The surface this binder came to cover was a helical face of isopropylmalate/homocitrate/citramalate synthase from Cyanophyceae, or possibly of one domain of that protein. The binder was a 77-residue minibinder with four helices. All the structures and binding outcomes here were computed, and none was measured.

Target sequence: MTASDPHNQHFLAPQSRYYGHFSAVNLAFNAQLQEFTRRVNILCDLETGGKITPQEAFEDIKQLWQQLSDRYQALGLSERADD

Starting binder: MSDAFREFLNIGGYSKALFKELKEAMKKSEESKSLKKRLKRIKKVFKRAKKSSSSTEQKKDAEAGIEMIDELLEALS

Here is the predicted structure of the unmutated complex.
């Protein structure tokens, strides 16, 4: 039962949908959030399959979260620059 | 927004701003079911990391991560 996660097949995941806000920050951040969760699913698969330990997966996910936070901050600053 | 990413596990000052933006983006996303499934997977990994952790600091970090995921899941409810 530990290896029965079909979520790893999300390589066909659709493009993020624009949901009515016209802010570039909201659209770009949604794409970054989707990418974050996609990469995390790969780490979860590796941990479930015994390729990495739970601690290794957790640490790698923390790094991905840090990257997401950095990009969120950059997107917020970029939007305020008002191209 | 200030950078609090290194302290996000403590949900320090400006992690709240990131959580707010995450919740808003996730509520507006047409892919909320896919996001919910992914968040639940992350939570399972964090729970295993908490259980197998050899350090009190690692357990606290894992618990903070679990709380973060639960808040995101609640936003999708």
């Amino acid at each position: 039962m530990t290896a029965s996660d079909p979520h790893n097949q999300h390589f066909l995941a659709p493009q993020s949908r624009y949901y009515g806000h016209f802010s570039a920050v909201n659209l770009a951040f949604n794409a970054q959030l989707q990418e974050f969760t996609r990469r995390v699913n790969i780490l979860c698969d590796l941990e479930t399959g015994g390729k990495i330990t739970p601690q290794e997966a957790f640490e790698d996910i923390k790094q991905l979260w840090q990257q997401l936070s950095d990009r969120y901050q950059a997107l917020g600053l970029s939007e305020r620059a008002d191209d | 927004m200030s950078d609090a990413f290194r302290e996000f596990l403590n949900i320090g000052g400006y992690s709240k701003a990131l959580f707010k933006e995450l919740k808003e983006a996730m509520k507006k996303s047409e892919e909320s079911k896919s996001l919910k499934k992914r968040l639940k997977r992350i939570k399972k990994v964090f729970k295993r990391a908490k259980k197998s952790s050899s350090s009190t600091e690692q357990k606290k970090d894992a618990e903070a991560g679990i709380e973060m995921i639960d808040e995101l899941l609640e936003a999708l409810s």

Each variant was built on the best design so far, the incumbent, and compared with it. The starting design could not be placed reliably on the target.

## Variant 1: K28E

The K28E variant kept roughly the same predicted affinity. The replacement reversed a charge in binder helix 2, but neither version docked convincingly, so there were no contacts to compare. The starting design stayed.

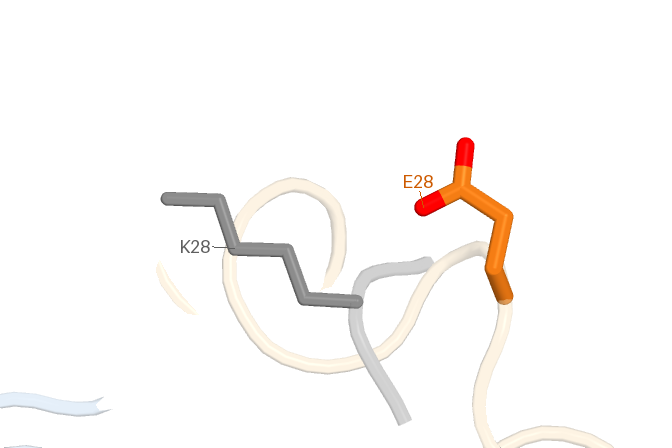
K28E, with the old binder laid onto the new pose, the old side chain gray and the new one orange; target residues, blue in other close-ups, are too distant to draw. The close-ups each come from a single predicted structure, whose polar contacts are dashed; the description keeps to bonds found in a majority of the models.

## Variant 2: R41F

Engineered into the incumbent, R41F loosened predicted binding and was dropped. An aromatic ring replaced a positive charge in helix 3, but with the binding mode still unresolved, the cause of the loss was unclear.

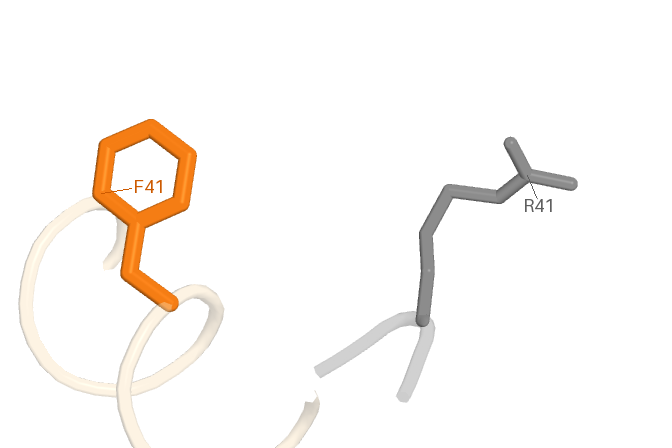
R41F, with the old binder laid onto the new pose and no target residue near enough to draw.

## Variant 3: M68S

When M68S was introduced, the computed verdict was essentially no change, and it was not kept. Exchanging a long hydrophobic side chain in helix 4 for a small polar one left the docking uncertain.

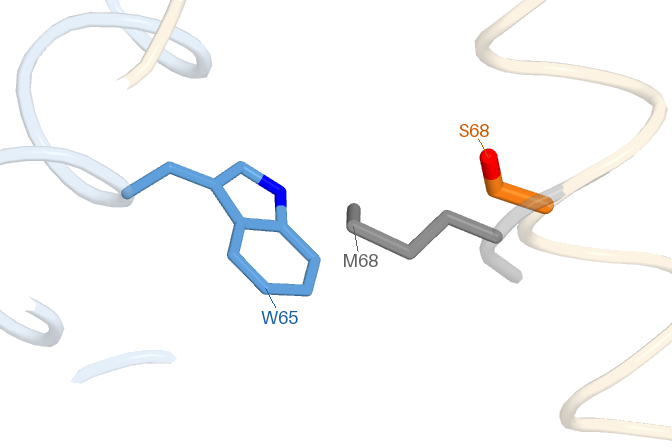
M68S beside target W65.

## Variant 4: L9Y/V45Y

Relative to the incumbent, L9Y/V45Y made the modelled interaction weaker and was discarded. Bulky tyrosines in helices 1 and 3 brought no dependable placement, and neither could be blamed individually.

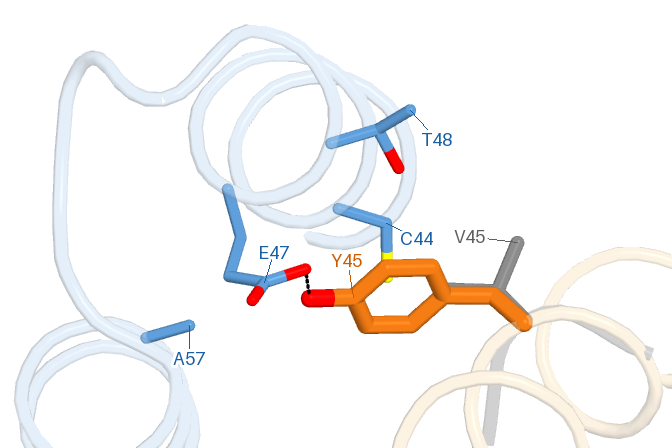
V45Y with target C44, E47, T48 and A57, the old binder laid onto the new pose.

## Variant 5: E30K

Against the incumbent, E30K about tied on predicted affinity and was left behind. This charge reversal sat in a binder loop, and the interface remained undefined.

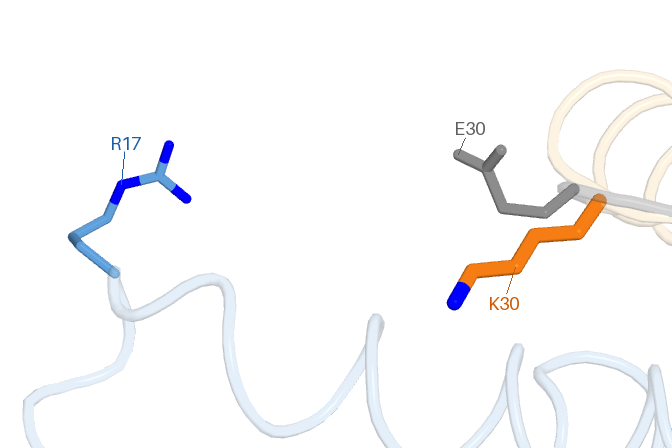
E30K with target R17.

## Variant 6: K37H

If I had to sum up the prediction for K37H in a word, it'd be neutral. A shorter, mostly uncharged side chain in helix 3 did not settle the binder onto the target, so the starting design remained.

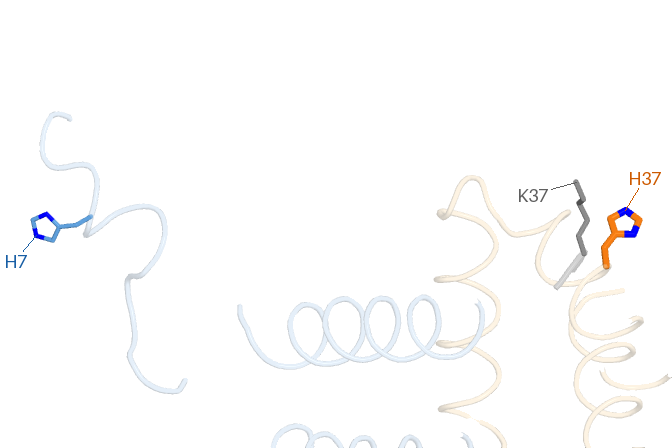
K37H with target H7.

## Variant 7: L35Y

The L35Y variant gained a great deal of predicted affinity and became the incumbent. For the first time the binder had a well-defined position, with Y35 in helix 3 resting against target L33 and T37.

Tyrosine offers a broad nonpolar ring and a hydroxyl that tolerates water, which plausibly suited a patch made of leucine and threonine. My inference was that this fit helped the whole binder settle, although there was no reliable earlier interface for comparison.

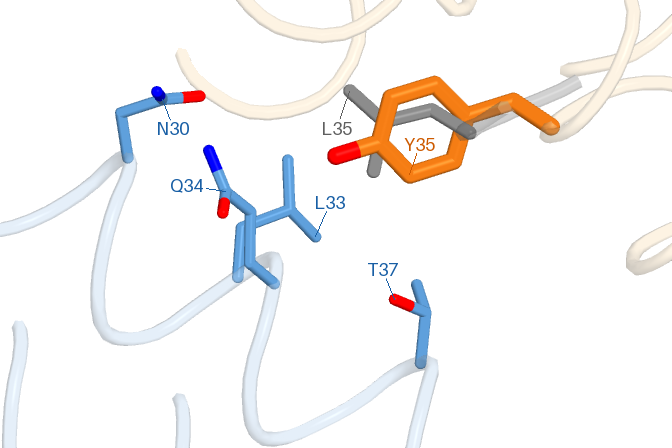
L35Y with target N30, L33, Q34 and T37.

## Variant 8: L22R

Built into the incumbent, L22R greatly loosened predicted binding and was rejected. L22 in binder helix 2 had nestled against target L33 and W65, and with arginine there the complex lost its defined arrangement. The likely problem was burying a charge against nonpolar side chains, which cannot replace the water it gives up.

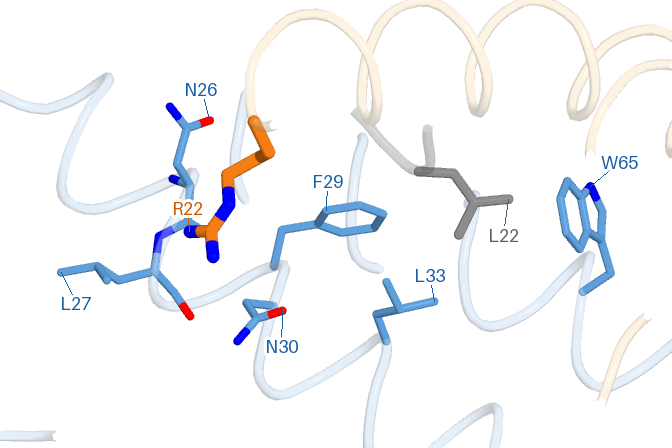
L22R laid onto the earlier design's pose, with target N26, L27, F29, N30, L33 and W65.

## Variant 9: E21P

With E21P, the verdict for modelled binding was little change, and the incumbent stood. E21 in helix 2 had touched target F29 and Y72, whereas proline reached only Y72, and binder F8 also lost target K62. Since proline tends to disturb helices, the tie suggested that the glutamate had been contributing little worth preserving.

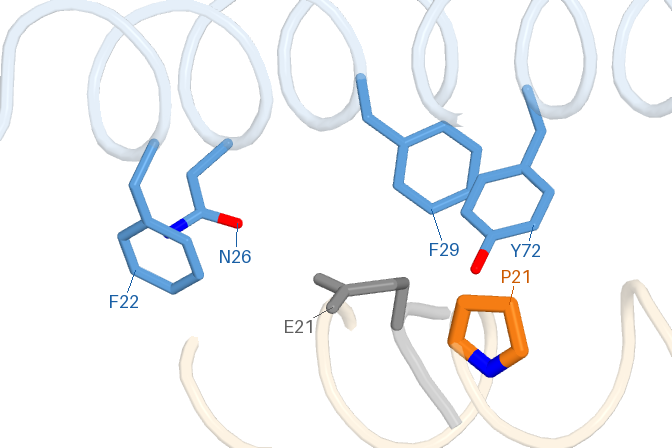
E21P with target F22, N26, F29 and Y72.

## Variant 10: A49V

Compared with the incumbent, A49V made the predicted interaction weaker and was dropped. A49 in helix 3 had fitted against target P54, Q55 and F58, with a backbone hydrogen bond to Q55. Valine retained P54 and F58 but lost Q55 entirely.

Elsewhere, binder F5 replaced F8 against target K62, binder Q58 gained packing with target F58 and a hydrogen bond to target E59, and binder V45 left target C44. The branched valine probably needed more room than this close approach allowed, shifting the interface.

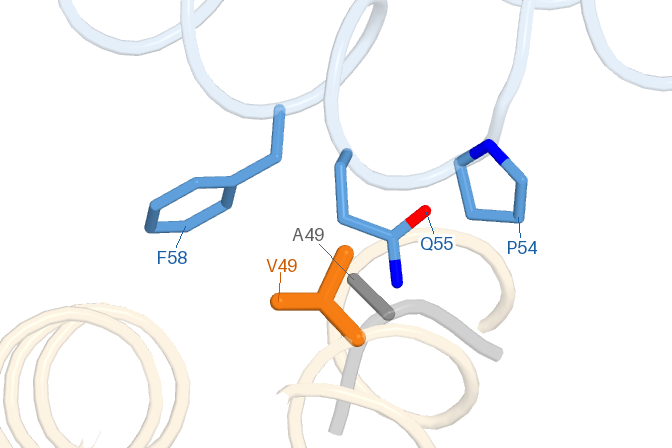
A49V with target P54, Q55 and F58.

## Variant 11: M26R/Q58E

Against the incumbent, M26R/Q58E lost heavily on predicted affinity and was discarded. M26 in helix 2 had lain against target L33, while Q58 in helix 4 only grazed target Q55 and E59. Afterwards, the binder could no longer be placed reliably. Arginine may have spoiled a hydrophobic contact, and glutamate may have repelled target E59, but the effects were not separated.

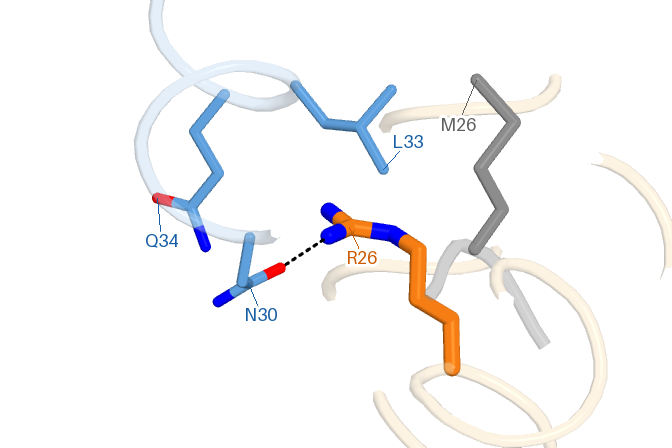
M26R with target N30, L33 and Q34.

## Variant 12: Y14N/I42Q

In short, the prediction for Y14N/I42Q was far worse, and the pair was rejected. Binder loop residue Y14 had leaned on target Q73, and I42 in helix 3 on target V40. With polar amides at both positions, no trustworthy docking remained. Loss of nonpolar packing surface was a reasonable explanation, though either replacement could have done most of the harm.

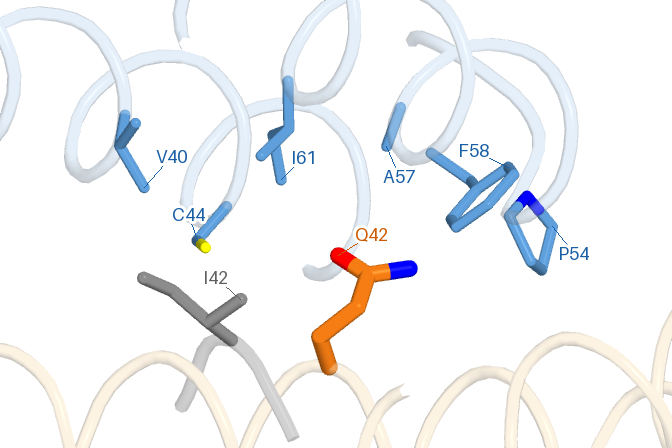
I42Q laid onto the earlier design's pose, with target V40, C44, P54, A57, F58 and I61.

## Variant 13: S53L

The S53L variant held about the same computed affinity and was not adopted. S53, in a binder loop, had only brushed target Q55. Leucine packed against both Q55 and F58 of the target, and binder L22 picked up target F29. The extra contacts brought no clear benefit, perhaps because packing from a loop cost some flexibility.

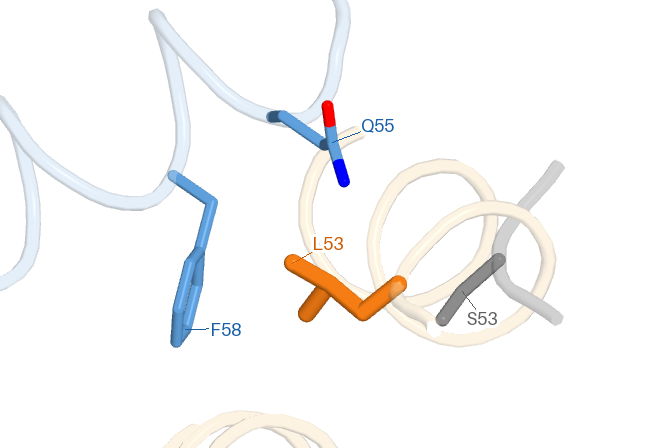
S53L with target Q55 and F58.

## Variant 14: F46L

Placed in the incumbent, F46L loosened modelled binding, so phenylalanine stayed. F46 in helix 3 had spanned target F58 and I61, but leucine reached only F58, and binder Y35 lost target L33. Hydrophobicity alone was apparently insufficient here: the site seemed to need the ring's reach and flat shape.

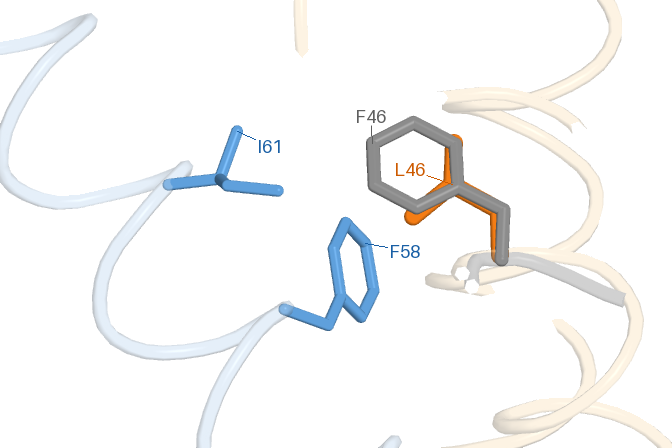
F46L with target F58 and I61.

## Variant 15: E30I

Once E30I was introduced, the predicted verdict was no real change, and it was not carried forward. Neither side chain at this loop position engaged the target consistently. Binder L22 gained target F29, and binder R38 and S52 formed hydrogen bonds to target N41 and Q55 respectively, without evident benefit. Together with E30K, this suggested a tolerant position.

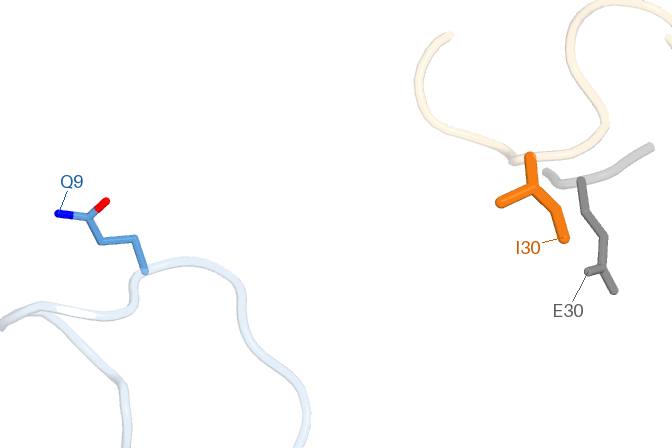
E30I with target Q9.

## Variant 16: R38L/R48K

Relative to the incumbent, R38L/R48K made the predicted interaction stronger, and both helix 3 replacements were kept alongside L35Y. Binder R38 had hydrogen-bonded to the backbone of target T37, whereas leucine packed against target T37 and V40. Binder K48 preserved arginine's salt bridge to target E47 and its contact with target P54. Binder V45 also moved from target C44 and E47 to A57.

Leucine seemed a good match for the methyl groups of threonine and valine, but neither replacement was tried alone, so the credit belonged to the pair.

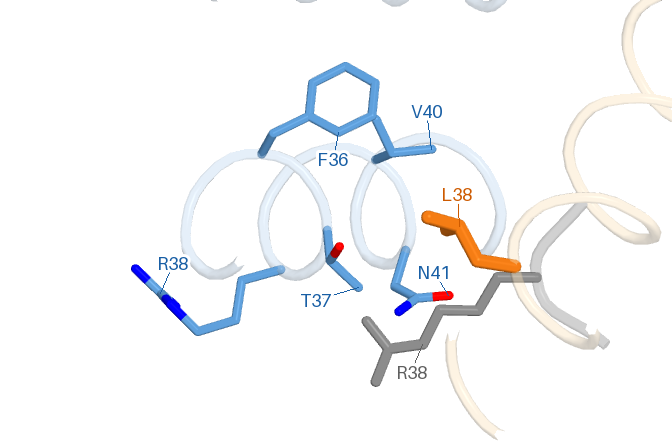
Binder R38L with the target's F36, T37, R38, V40 and N41.

## Variant 17: E21A

Against the incumbent, E21A won on predicted affinity and took its place. Alanine kept the contacts with target F29 and Y72. Nearby in helix 2, A17 gained a backbone hydrogen bond to target Y72 and A25 reached target F29, while L9 in helix 1 met target Q66. In exchange, binder L18 lost target F29, and binder L22 lost target L33 and W65.

A small, uncharged, helix-friendly residue probably let helix 2 sit more comfortably against the aromatic rings. Proline had also removed the charge, but its backbone constraints may have cancelled the benefit.

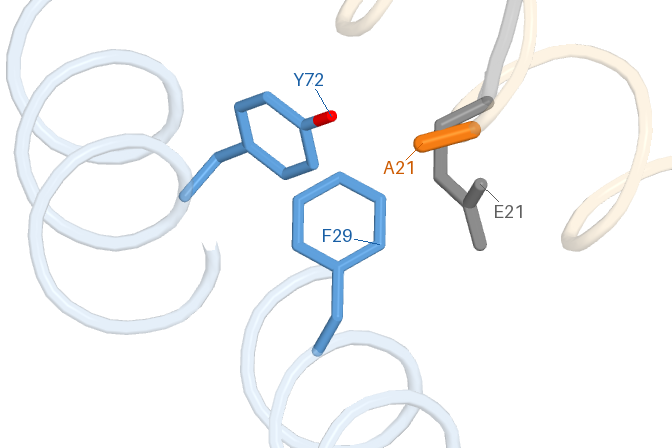
E21A with target F29 and Y72.

## Variant 18: L22W/L38K

Summed up briefly, L22W/L38K was predicted to be much worse, and it was dropped. At binder position 22, tryptophan exchanged target F29 for L33 and W65. At binder position 38, lysine kept target T37 but exchanged V40 for N41.

Binder L18, Y35 and V45 gained target F29, T37 and C44 respectively, but binder L9 lost target W65 and Q66, and the hydrogen bond from binder A17 to target Y72 disappeared. The bulky tryptophan may have wedged the helices away, or lysine may have suited the nonpolar patch poorly. This variant could not distinguish the two.

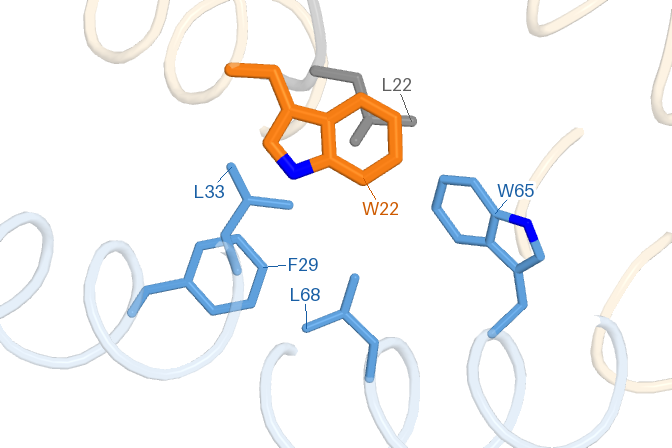
L22W with target F29, L33, W65 and L68.

## Variant 19: D61N

The D61N variant roughly kept its predicted affinity, leaving the incumbent in place. D61 in helix 4 had touched target F58 and formed a salt bridge with target K62. Asparagine retained the packing and hydrogen-bonded to K62 instead, suggesting that the charge was dispensable.

Meanwhile, binder L9 gained a backbone hydrogen bond to target Q66, binder L22 switched from target F29 to L33 and W65, and binder A17 lost its contacts with target Y72.

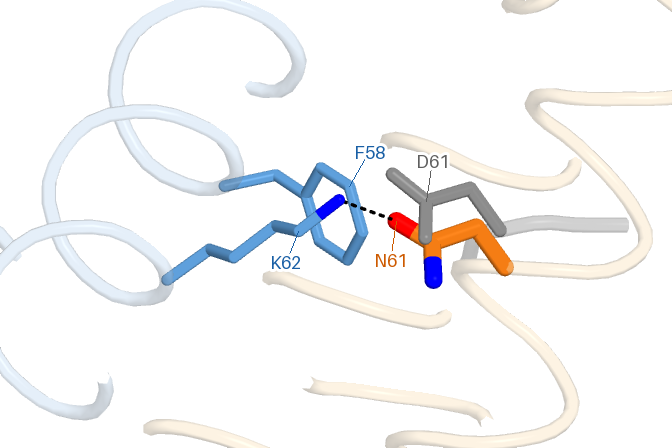
D61N with target F58 and K62.

## What the target wanted

The best design was E21A/L35Y/R38L/R48K, predicted to bind far better than the start, with a confidently modelled interface.

Final binder: MSDAFREFLNIGGYSKALFKALKEAMKKSEESKSYKKLLKRIKKVFKKAKKSSSSTEQKKDAEAGIEMIDELLEALS

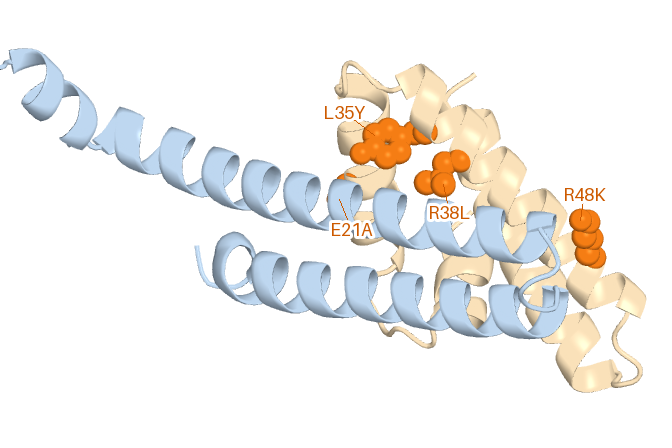
The final complex, with the target pale blue, the binder pale orange and the side chains that differ from the start as orange spheres.

The predictions favored a largely hydrophobic face along binder helix 3. Tyrosine at 35, against target L33, gave the one large gain. Phenylalanine at 46 was preferred to leucine against target F58 and I61, and alanine at 49 to valine beside target P54 and F58. Aliphatic side chains at binder positions 38 and 42 suited the area around target V40, though that evidence came from paired replacements.

On helix 2, the predictions favored alanine at 21 against target F29 and Y72, with leucine at 22. In the final model, binder L9, L39, I42, M68, I69 and L72 gathered around target W65. Polar contacts completed the interface: binder Y14 hydrogen-bonded to target S69 and Q73, and binder R41, K48 and D61 formed salt bridges with target D45, E47 and K62 respectively, although asparagine served about as well at binder position 61.

Replacements at binder loop positions 30 and 53 offered little. The things to avoid, by these predictions, were a positive charge at binder position 22, extra bulk at 49 and a smaller side chain at 46. Less certainly, because they were tried only in pairs, the same went for tryptophan at 22, asparagine at 14, and charged or polar residues at 26, 38 and 42.